# A minibinder interface with an Actinomycetes HTH luxR-type domain-containing protein

The target was an HTH luxR-type domain-containing protein from Actinomycetes.

Target sequence: MFHLGGRYGLDLLVRAMSGEADWDTYEELTTEPASRLRWDRQFALFAKAVLLGRSGRAAEATTAVHEAMRVGEPYATGRHLALRLVCESALDDGWGTPVEWLRAAEEHFHRADVPAVASACRAMLRRAGARIAQRRSGIDKLSPTLRAAGVTVREFEVLTLLIRRLSNREIAEQLHLSPRTVERHVSSLITKTGLPNRIALSEYAADAADD

Starting minibinder: MEKKIKISDAQLSDAKYIFMYLLSQGSPKSFKKARKLLSIFKDDPDYVTESELKEIERLFKEVSKQ

Folding the sequences together gives this model.
Amino acid sequence: MFHLGGRYGLDLLVRAMSGEADWDTYEELTTEPASRLRWDRQFALFAKAVLLGRSGRAAEATTAVHEAMRVGEPYATGRHLALRLVCESALDDGWGTPVEWLRAAEEHFHRADVPAVASACRAMLRRAGARIAQRRSGIDKLSPTLRAAGVTVREFEVLTLLIRRLSNREIAEQLHLSPRTVERHVSSLITKTGLPNRIALSEYAADAADD
Amino acid sequence: MEKKIKISDAQLSDAKYIFMYLLSQGSPKSFKKARKLLSIFKDDPDYVTESELKEIERLFKEVSKQ
Repeated sequence: MFHLGGRYGLDLLVRAMSGEADWDTYEELTTEPASRLRWDRQFALFAKAVLLGRSGRAAEATTAVHEAMRVGEPYATGRHLALRLVCESALDDGWGTPVEWLRAAEEHFHRADVPAVASACRAMLRRAGARIAQRRSGIDKLSPTLRAAGVTVREFEVLTLLIRRLSNREIAEQLHLSPRTVERHVSSLITKTGLPNRIALSEYAADAADD
Repeated sequence: MEKKIKISDAQLSDAKYIFMYLLSQGSPKSFKKARKLLSIFKDDPDYVTESELKEIERLFKEVSKQ
């Protein structure tokens, strides 16, 4: 189960990734009693790995990731999100097994239908020079599923243009529609796909096209 | 002081998606926005103030423009 609650762990990890946490910050936050909850402990350990890796302590950083994964065992989404984050540091600082971790995270977010994160994992795998197994993809692969959900040809055209991050006004110009009509199509796509918002739509389409 | 209201399941789902999206972008600006979003849920994962809900909506619009 993924949740935004919690006090120390996830925020500490983000601060470690952004260079806004050091060992003093880590020690201060991890001595609090609330930091003992498994949800927070996993992210604190991921943050520890980032700090260790920056210090050139590669073996210890790798061990910290494995410990974080054990602590985070009940929290698959949180665990895999943290893996995606720390892999950026692992690649930059040359430690761990980021290709293995990224493949696991990509699979998780693909299965969970969180294409923004799955696509980010694949982009990072490409940056690392790793081969990516081909997945069933392409806009044509989306058409039967989307058609079954009731997506019209016009709505599908709007979806494909969201890949290019065009505004509603820009999409309207390309399709010779009003911006209000495009807004209606985006709203209809959200309803029919069950995706939560416009950003999710564009990432969903981009992920499919990337294959 | 400011009264808290229960965030809807749809609004919470949007907040979780925005958070994951921001982290996947990896920029310092995106991380700062992600931390701001976390701060809203720091004390209570299910209840937010009206001001905090407006901030979630602001973040949603800002991310949508990217």

All structures and all changes in affinity described here, up, down or neither, were computed rather than measured.

## The binder's loop and first helix

Round 1 introduced P28N/P45E into the binder, and predicted affinity increased. In the loop after helix 2, Pro45 had only grazed target Gly5, whereas Glu45 lay against target His3 and hydrogen-bonded to the backbone of Leu4 and Gly5. Asn28, in helix 2, added a contact with target Ser18. Glutamate's reach and hydrogen bonding plausibly suited the exposed target loop, although either mutation could have produced the gain. Both were carried forward.

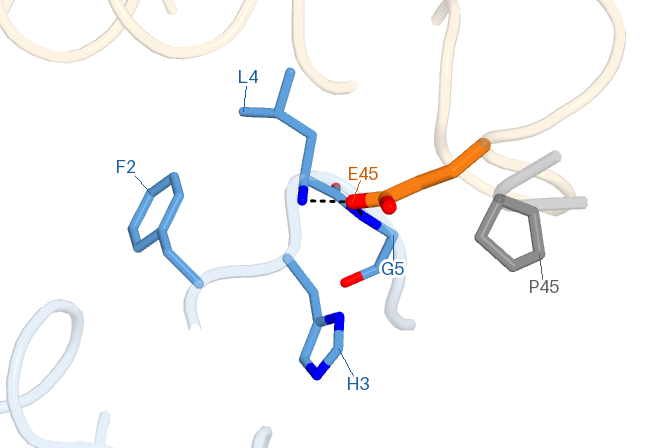
P45E beside target Phe2, His3, Leu4 and Gly5, with the old side chain gray, the new one orange and target residues blue. These views use one predicted model apiece and draw its polar contacts as dashes; the description keeps to bonds found in a majority of the models.

Round 2 added K16R/L23A/S24V/K42A, and predicted affinity increased again. In helix 1, Val24 kept serine's backbone hydrogen bond to target Arg84 and extended its packing from Val117 to Arg84 and Ala120, a patch suited to a small nonpolar group. Ala23 gave up target Val14 and Leu81 but retained Leu85, while binder Phe19 picked up Val14. Arg16 and Ala42 preserved their predecessors' contacts. This repacking may have outweighed the loss of two other interactions, binder Phe31 with target Leu85 and binder Glu45 with target Gly5. With all four mutations, this became the best design so far.

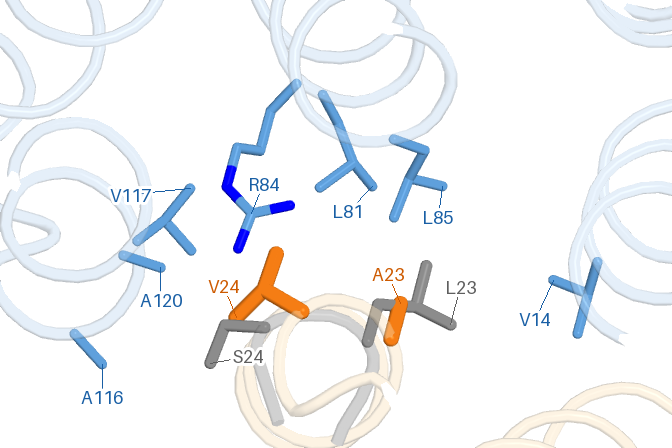
S24V and L23A among target Val14, Leu81, Arg84, Leu85, Val117 and Ala120.

## Charged and nonpolar contacts across the two helices

With A15G/R35L in round 3, predicted affinity decreased sharply, and the pair was dropped. No reliable binding pose emerged. Arg35, in helix 2, had formed salt bridges with target Asp11 and Glu20, which leucine cannot do. Ala15 had only brushed target Leu4, but glycine could also have destabilized helix 1.

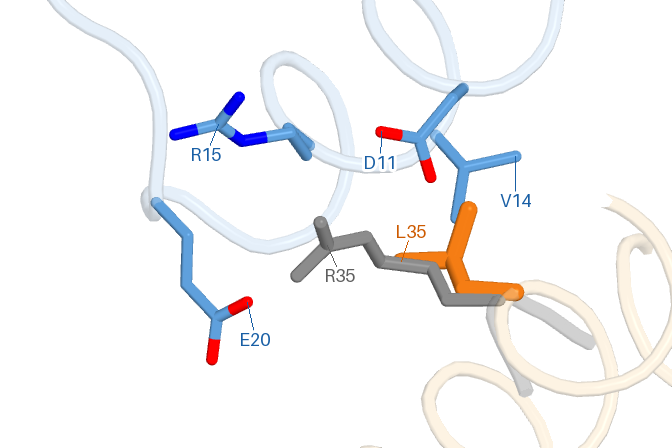
R35L overlaid on the earlier pose, near target Asp11, Val14, Arg15 and Glu20.

Round 4 tried L12E/R16Q/R35M/K65W, which brought a large decrease in predicted affinity and was not kept. Met35 preserved arginine's packing against target Val14 and Arg15 without the salt bridges, suggesting that a long side chain alone was insufficient. Gln16 kept its contacts, Glu12 made no lasting ones, and Trp65 just reached target Thr152. The binder shifted, gaining a salt bridge from its Asp14 to target Arg154 but losing contacts made by its Tyr21 and Glu45.

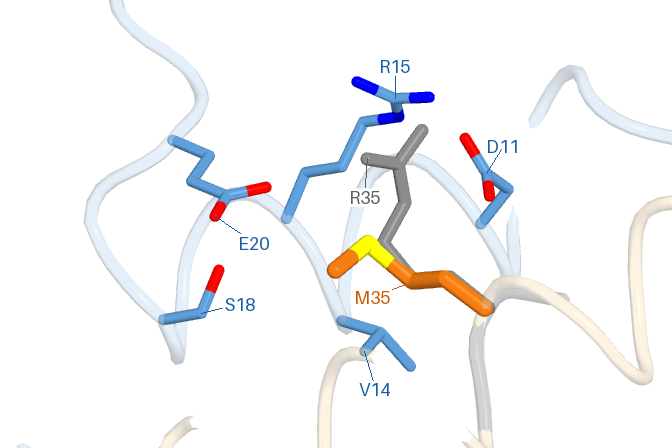
R35M near target Asp11, Val14, Arg15 and Glu20, with the old binder overlaid on the new pose.

Predicted affinity decreased steeply with L12A/A15L/F19V/N28T in round 5, and the mutations were discarded. The complex could not be modelled with confidence. Binder positions 12, 15 and 28 had been marginal contacts, but Phe19 had sat among target Phe2, Leu4, Leu10, Val14 and Leu81. Valine was probably too small for this hydrophobic cluster.

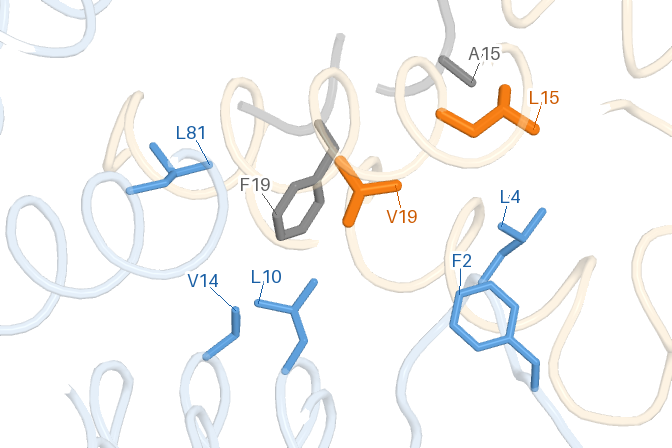
F19V and A15L beside target Phe2, Leu4, Leu10, Val14 and Leu81.

Round 6, R16K/N28G/L38F/F41Y, was set aside after a large decrease in predicted affinity. Binder positions 16, 38 and 41 all lost their packing on target Leu4, although Phe38 still met Leu10 and Asp11. Lys16 also let go of target Phe2, and Gly28 made no steady contact. Lysine had been accommodated in the starting design, so the combined disturbance around Leu4 seemed a likelier cause than lysine itself.

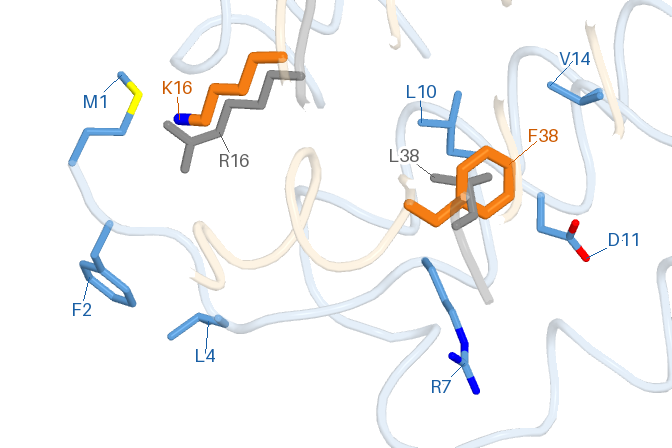
L38F and R16K near target Phe2, Leu4, Leu10 and Asp11.

## Positions 31 and 38 and their surroundings

In round 7, F31Y/K32R left predicted affinity essentially unchanged and was not adopted. Like phenylalanine, Tyr31 rested on target Val14, Met17 and Ser18, so the site appeared to accept an added hydroxyl. Binder position 32 had no stable target contact with either side chain.

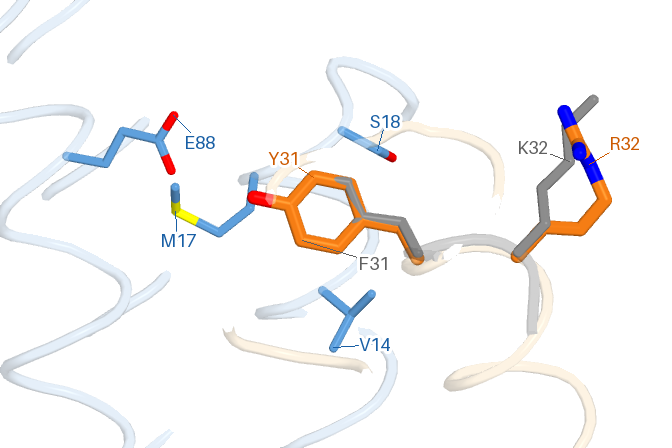
F31Y and K32R near target Val14, Met17, Ser18 and Glu88.

Round 8 combined F19I/V24Q/F31S/R35Q. Predicted affinity decreased greatly, and the best design so far stood. The binder had no dependable pose. It had given up two aromatic rings, the charge that paired with target Asp11 and Glu20, and the valine beside target Val117 and Ala120, so no single cause could be assigned.

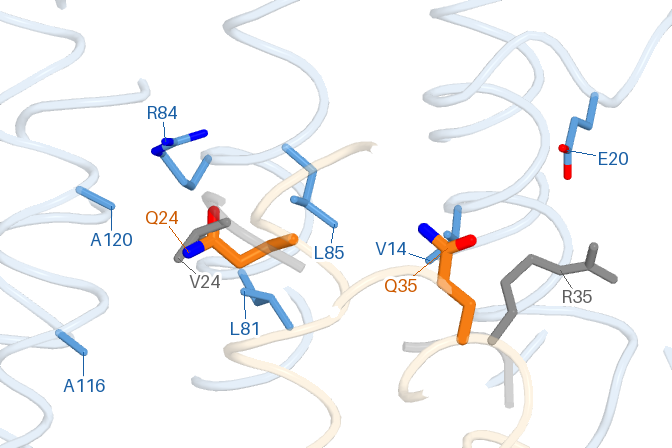
V24Q and R35Q overlaid on the earlier pose, near target Val14, Glu20, Arg84 and Ala120.

F31Y/L38I, in round 9, made little difference to predicted affinity and was not retained. Tyr31 again matched phenylalanine's contacts. Ile38, in helix 2, held target Leu10 and Asp11 while releasing Leu4, suggesting that this one contact was dispensable when binder positions 16, 19 and 41 still covered Leu4.

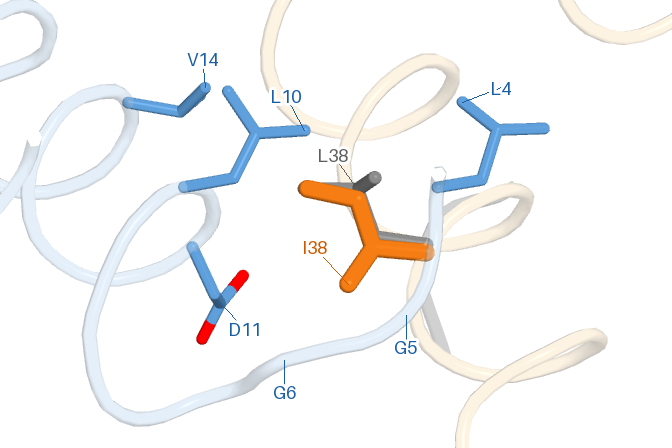
L38I beside target Leu4, Leu10, Asp11 and Val14.

Round 10 paired the mutations F31Y/L59I; predicted affinity stayed about level, and neither was carried forward. Tyr31 packed as before, and position 59, in helix 3, remained out of steady contact. Binder Glu45 regained its hydrogen bond to target Gly5 without evident benefit.

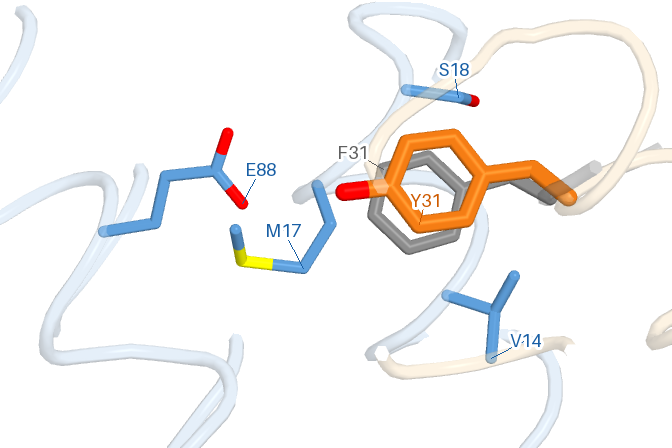
F31Y near target Val14, Met17 and Ser18, with the old binder overlaid on the new pose.

## The target's N-terminal loop and adjoining helices

Predicted affinity held roughly steady with R16V/Y21F in round 11, so the best design so far remained in place. Val16 packed against target Phe2 and Leu4 without arginine's hydrogen bond to the Phe2 backbone, implying that nonpolar contact could suffice there. Phe21 kept tyrosine's contact with target Ala116. Binder Met20 reached target Phe109, while binder Glu45 lost its hydrogen bond to target Leu4.

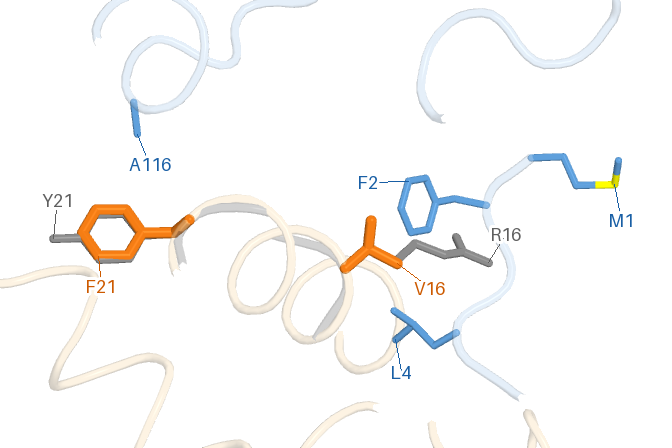
R16V and Y21F near target Phe2, Leu4 and Ala116.

Round 12 brought R16K/N28S/R35Q/F41V and a large decrease in predicted affinity; the set was dropped. Lys16 kept its contacts this time, and Val41 still touched target Leu4. Ser28 lost a marginal contact, and binder Ala42 gained one with target Arg7. The clearest change was at Gln35, which retained only target Val14. A neutral amide probably could not replace the salt bridges to Asp11 and Glu20.

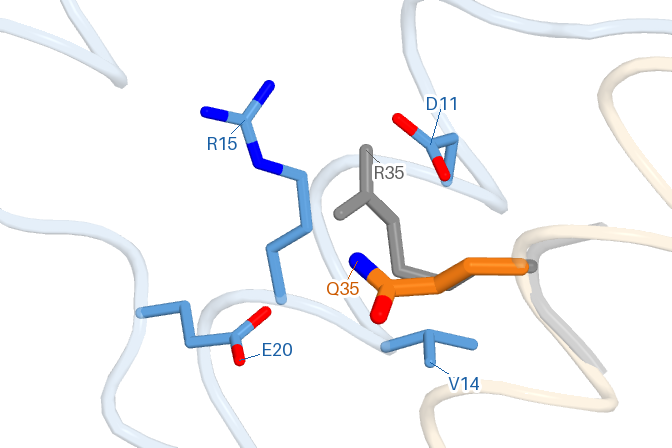
R35Q beside target Asp11, Val14, Arg15 and Glu20.

For F31T/F41L in round 13, predicted affinity decreased markedly, and both mutations were discarded. Thr31 touched target Ser18 but no longer Val14 or Met17, and Leu41 lost target Leu4. The pose shifted, separating binder Tyr21 from target Ala116. The smaller side chains apparently lacked the reach of the two rings on helix 2.

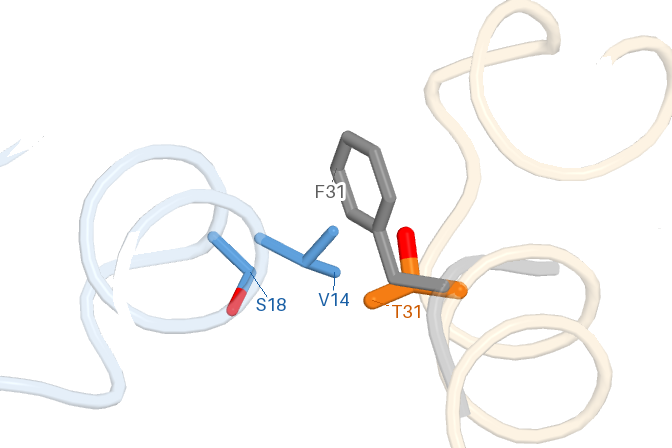
F31T near target Val14 and Ser18, with the old binder overlaid on the new pose.

Round 14 tested A23Y/L38V, which decreased predicted affinity substantially and was not kept. No trustworthy pose was obtained. Tyrosine may have been too bulky beside target Leu85, where both leucine and alanine had fitted, or valine too short to cover target Leu10 and Asp11.

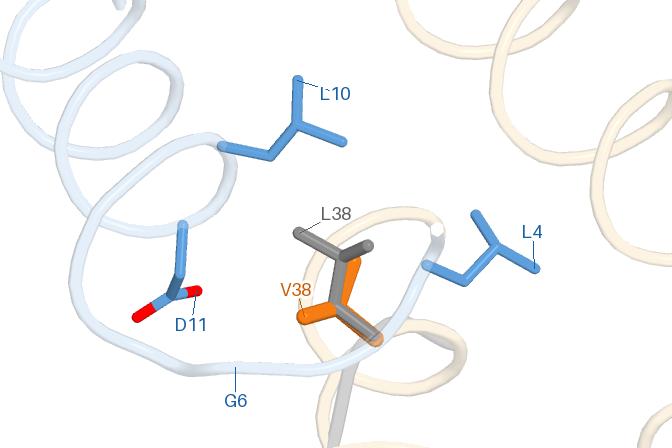
L38V overlaid on the earlier pose, near target Leu4, Leu10 and Asp11.

A large decrease in predicted affinity followed Y17D/V24N/R35M/F41Y in round 15, and the best design so far was retained. The binder's placement was uncertain. Asp17 and Asn24 put polar groups where the binder had packed on target Val114, Val117 and Ala120. Met35 removed the positive charge, and Tyr41 altered the ring that had met target Leu4. Any of these could have contributed.

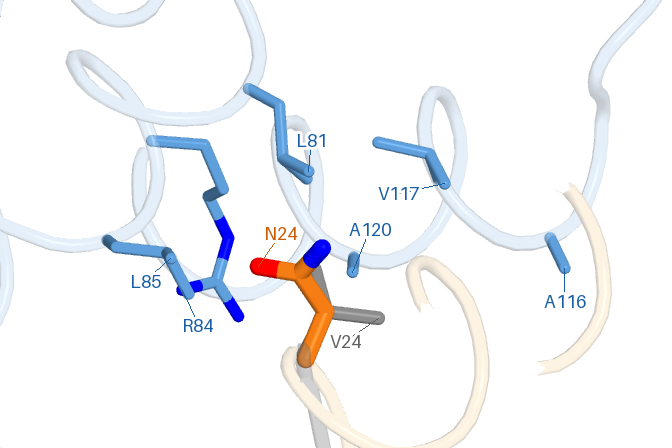
V24N overlaid on the earlier pose, near target Arg84, Val117 and Ala120.

Round 16 made the mutations A15V/R16Y/F19S/F31Y. Predicted affinity decreased heavily, and they were set aside. No convincing pose remained. Since Tyr31 had been tolerated, suspicion fell on helix 1, particularly on the small, polar Ser19 in the target's hydrophobic cluster, though larger side chains at positions 15 and 16 might also have crowded target Leu4.

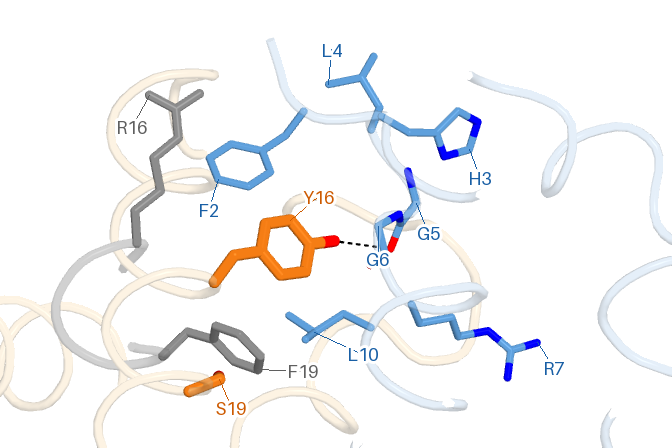
R16Y and F19S near target Phe2, Leu4 and Leu10.

In round 17, F19I/F41H caused a large decrease in predicted affinity and was not adopted. Ile19 only skimmed target Phe2, Leu4 and Leu10 and lost Val14 and Leu81, while the more polar His41 left Leu4. Hydrophobicity alone seemed insufficient at position 19, although its effect could not be separated from that of position 41.

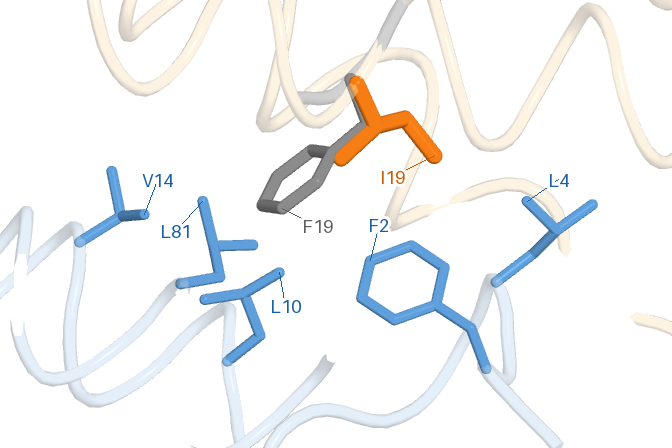
F19I among target Phe2, Leu4, Leu10, Val14 and Leu81.

## The interface as a whole

The best design overall came from round 2 and carried K16R/L23A/S24V/P28N/K42A/P45E. Its predicted affinity was greatly increased over the start, and its interface was modelled with confidence.

Final minibinder: MEKKIKISDAQLSDARYIFMYLAVQGSNKSFKKARKLLSIFADDEDYVTESELKEIERLFKEVSKQ

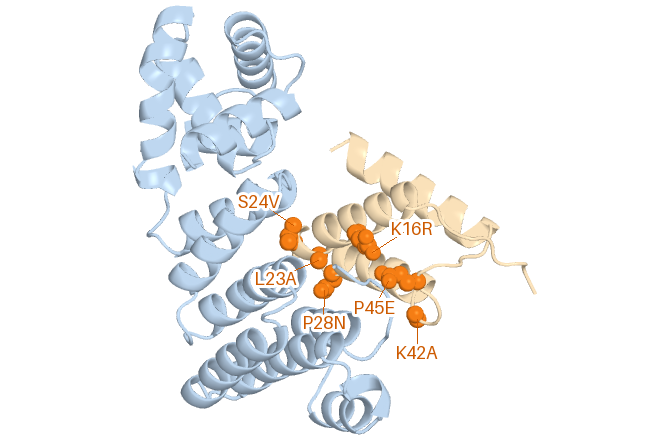
The final complex, with the target pale blue, the binder pale orange and side chains that differ from the start as orange spheres.

The predictions favored a hydrophobic face with well-placed polar contacts, though mutations always came in groups and individual roles remained inferences. Binder Phe19 filled the target cluster of Phe2, Leu4, Leu10, Val14 and Leu81, with binder Met20 alongside and Phe41 on target Leu4. Arg35 paired with target Asp11 and Glu20, despite the like charge of nearby Arg15. Every variant that replaced Phe19, Arg35 or Phe41 fared far worse.

The favored design also placed compact Ala23 against target Leu85, Val24 against target Val117 and Ala120, and Glu45 at the target's N-terminal backbone. Binder position 31 accepted phenylalanine or tyrosine over target Val14 and Met17, position 38 leucine or isoleucine, and position 16 arginine, lysine or valine. The predictions argued against shrinking the aromatic side chains, removing the charge at position 35, adding bulk at 23, or putting polar amides at 24.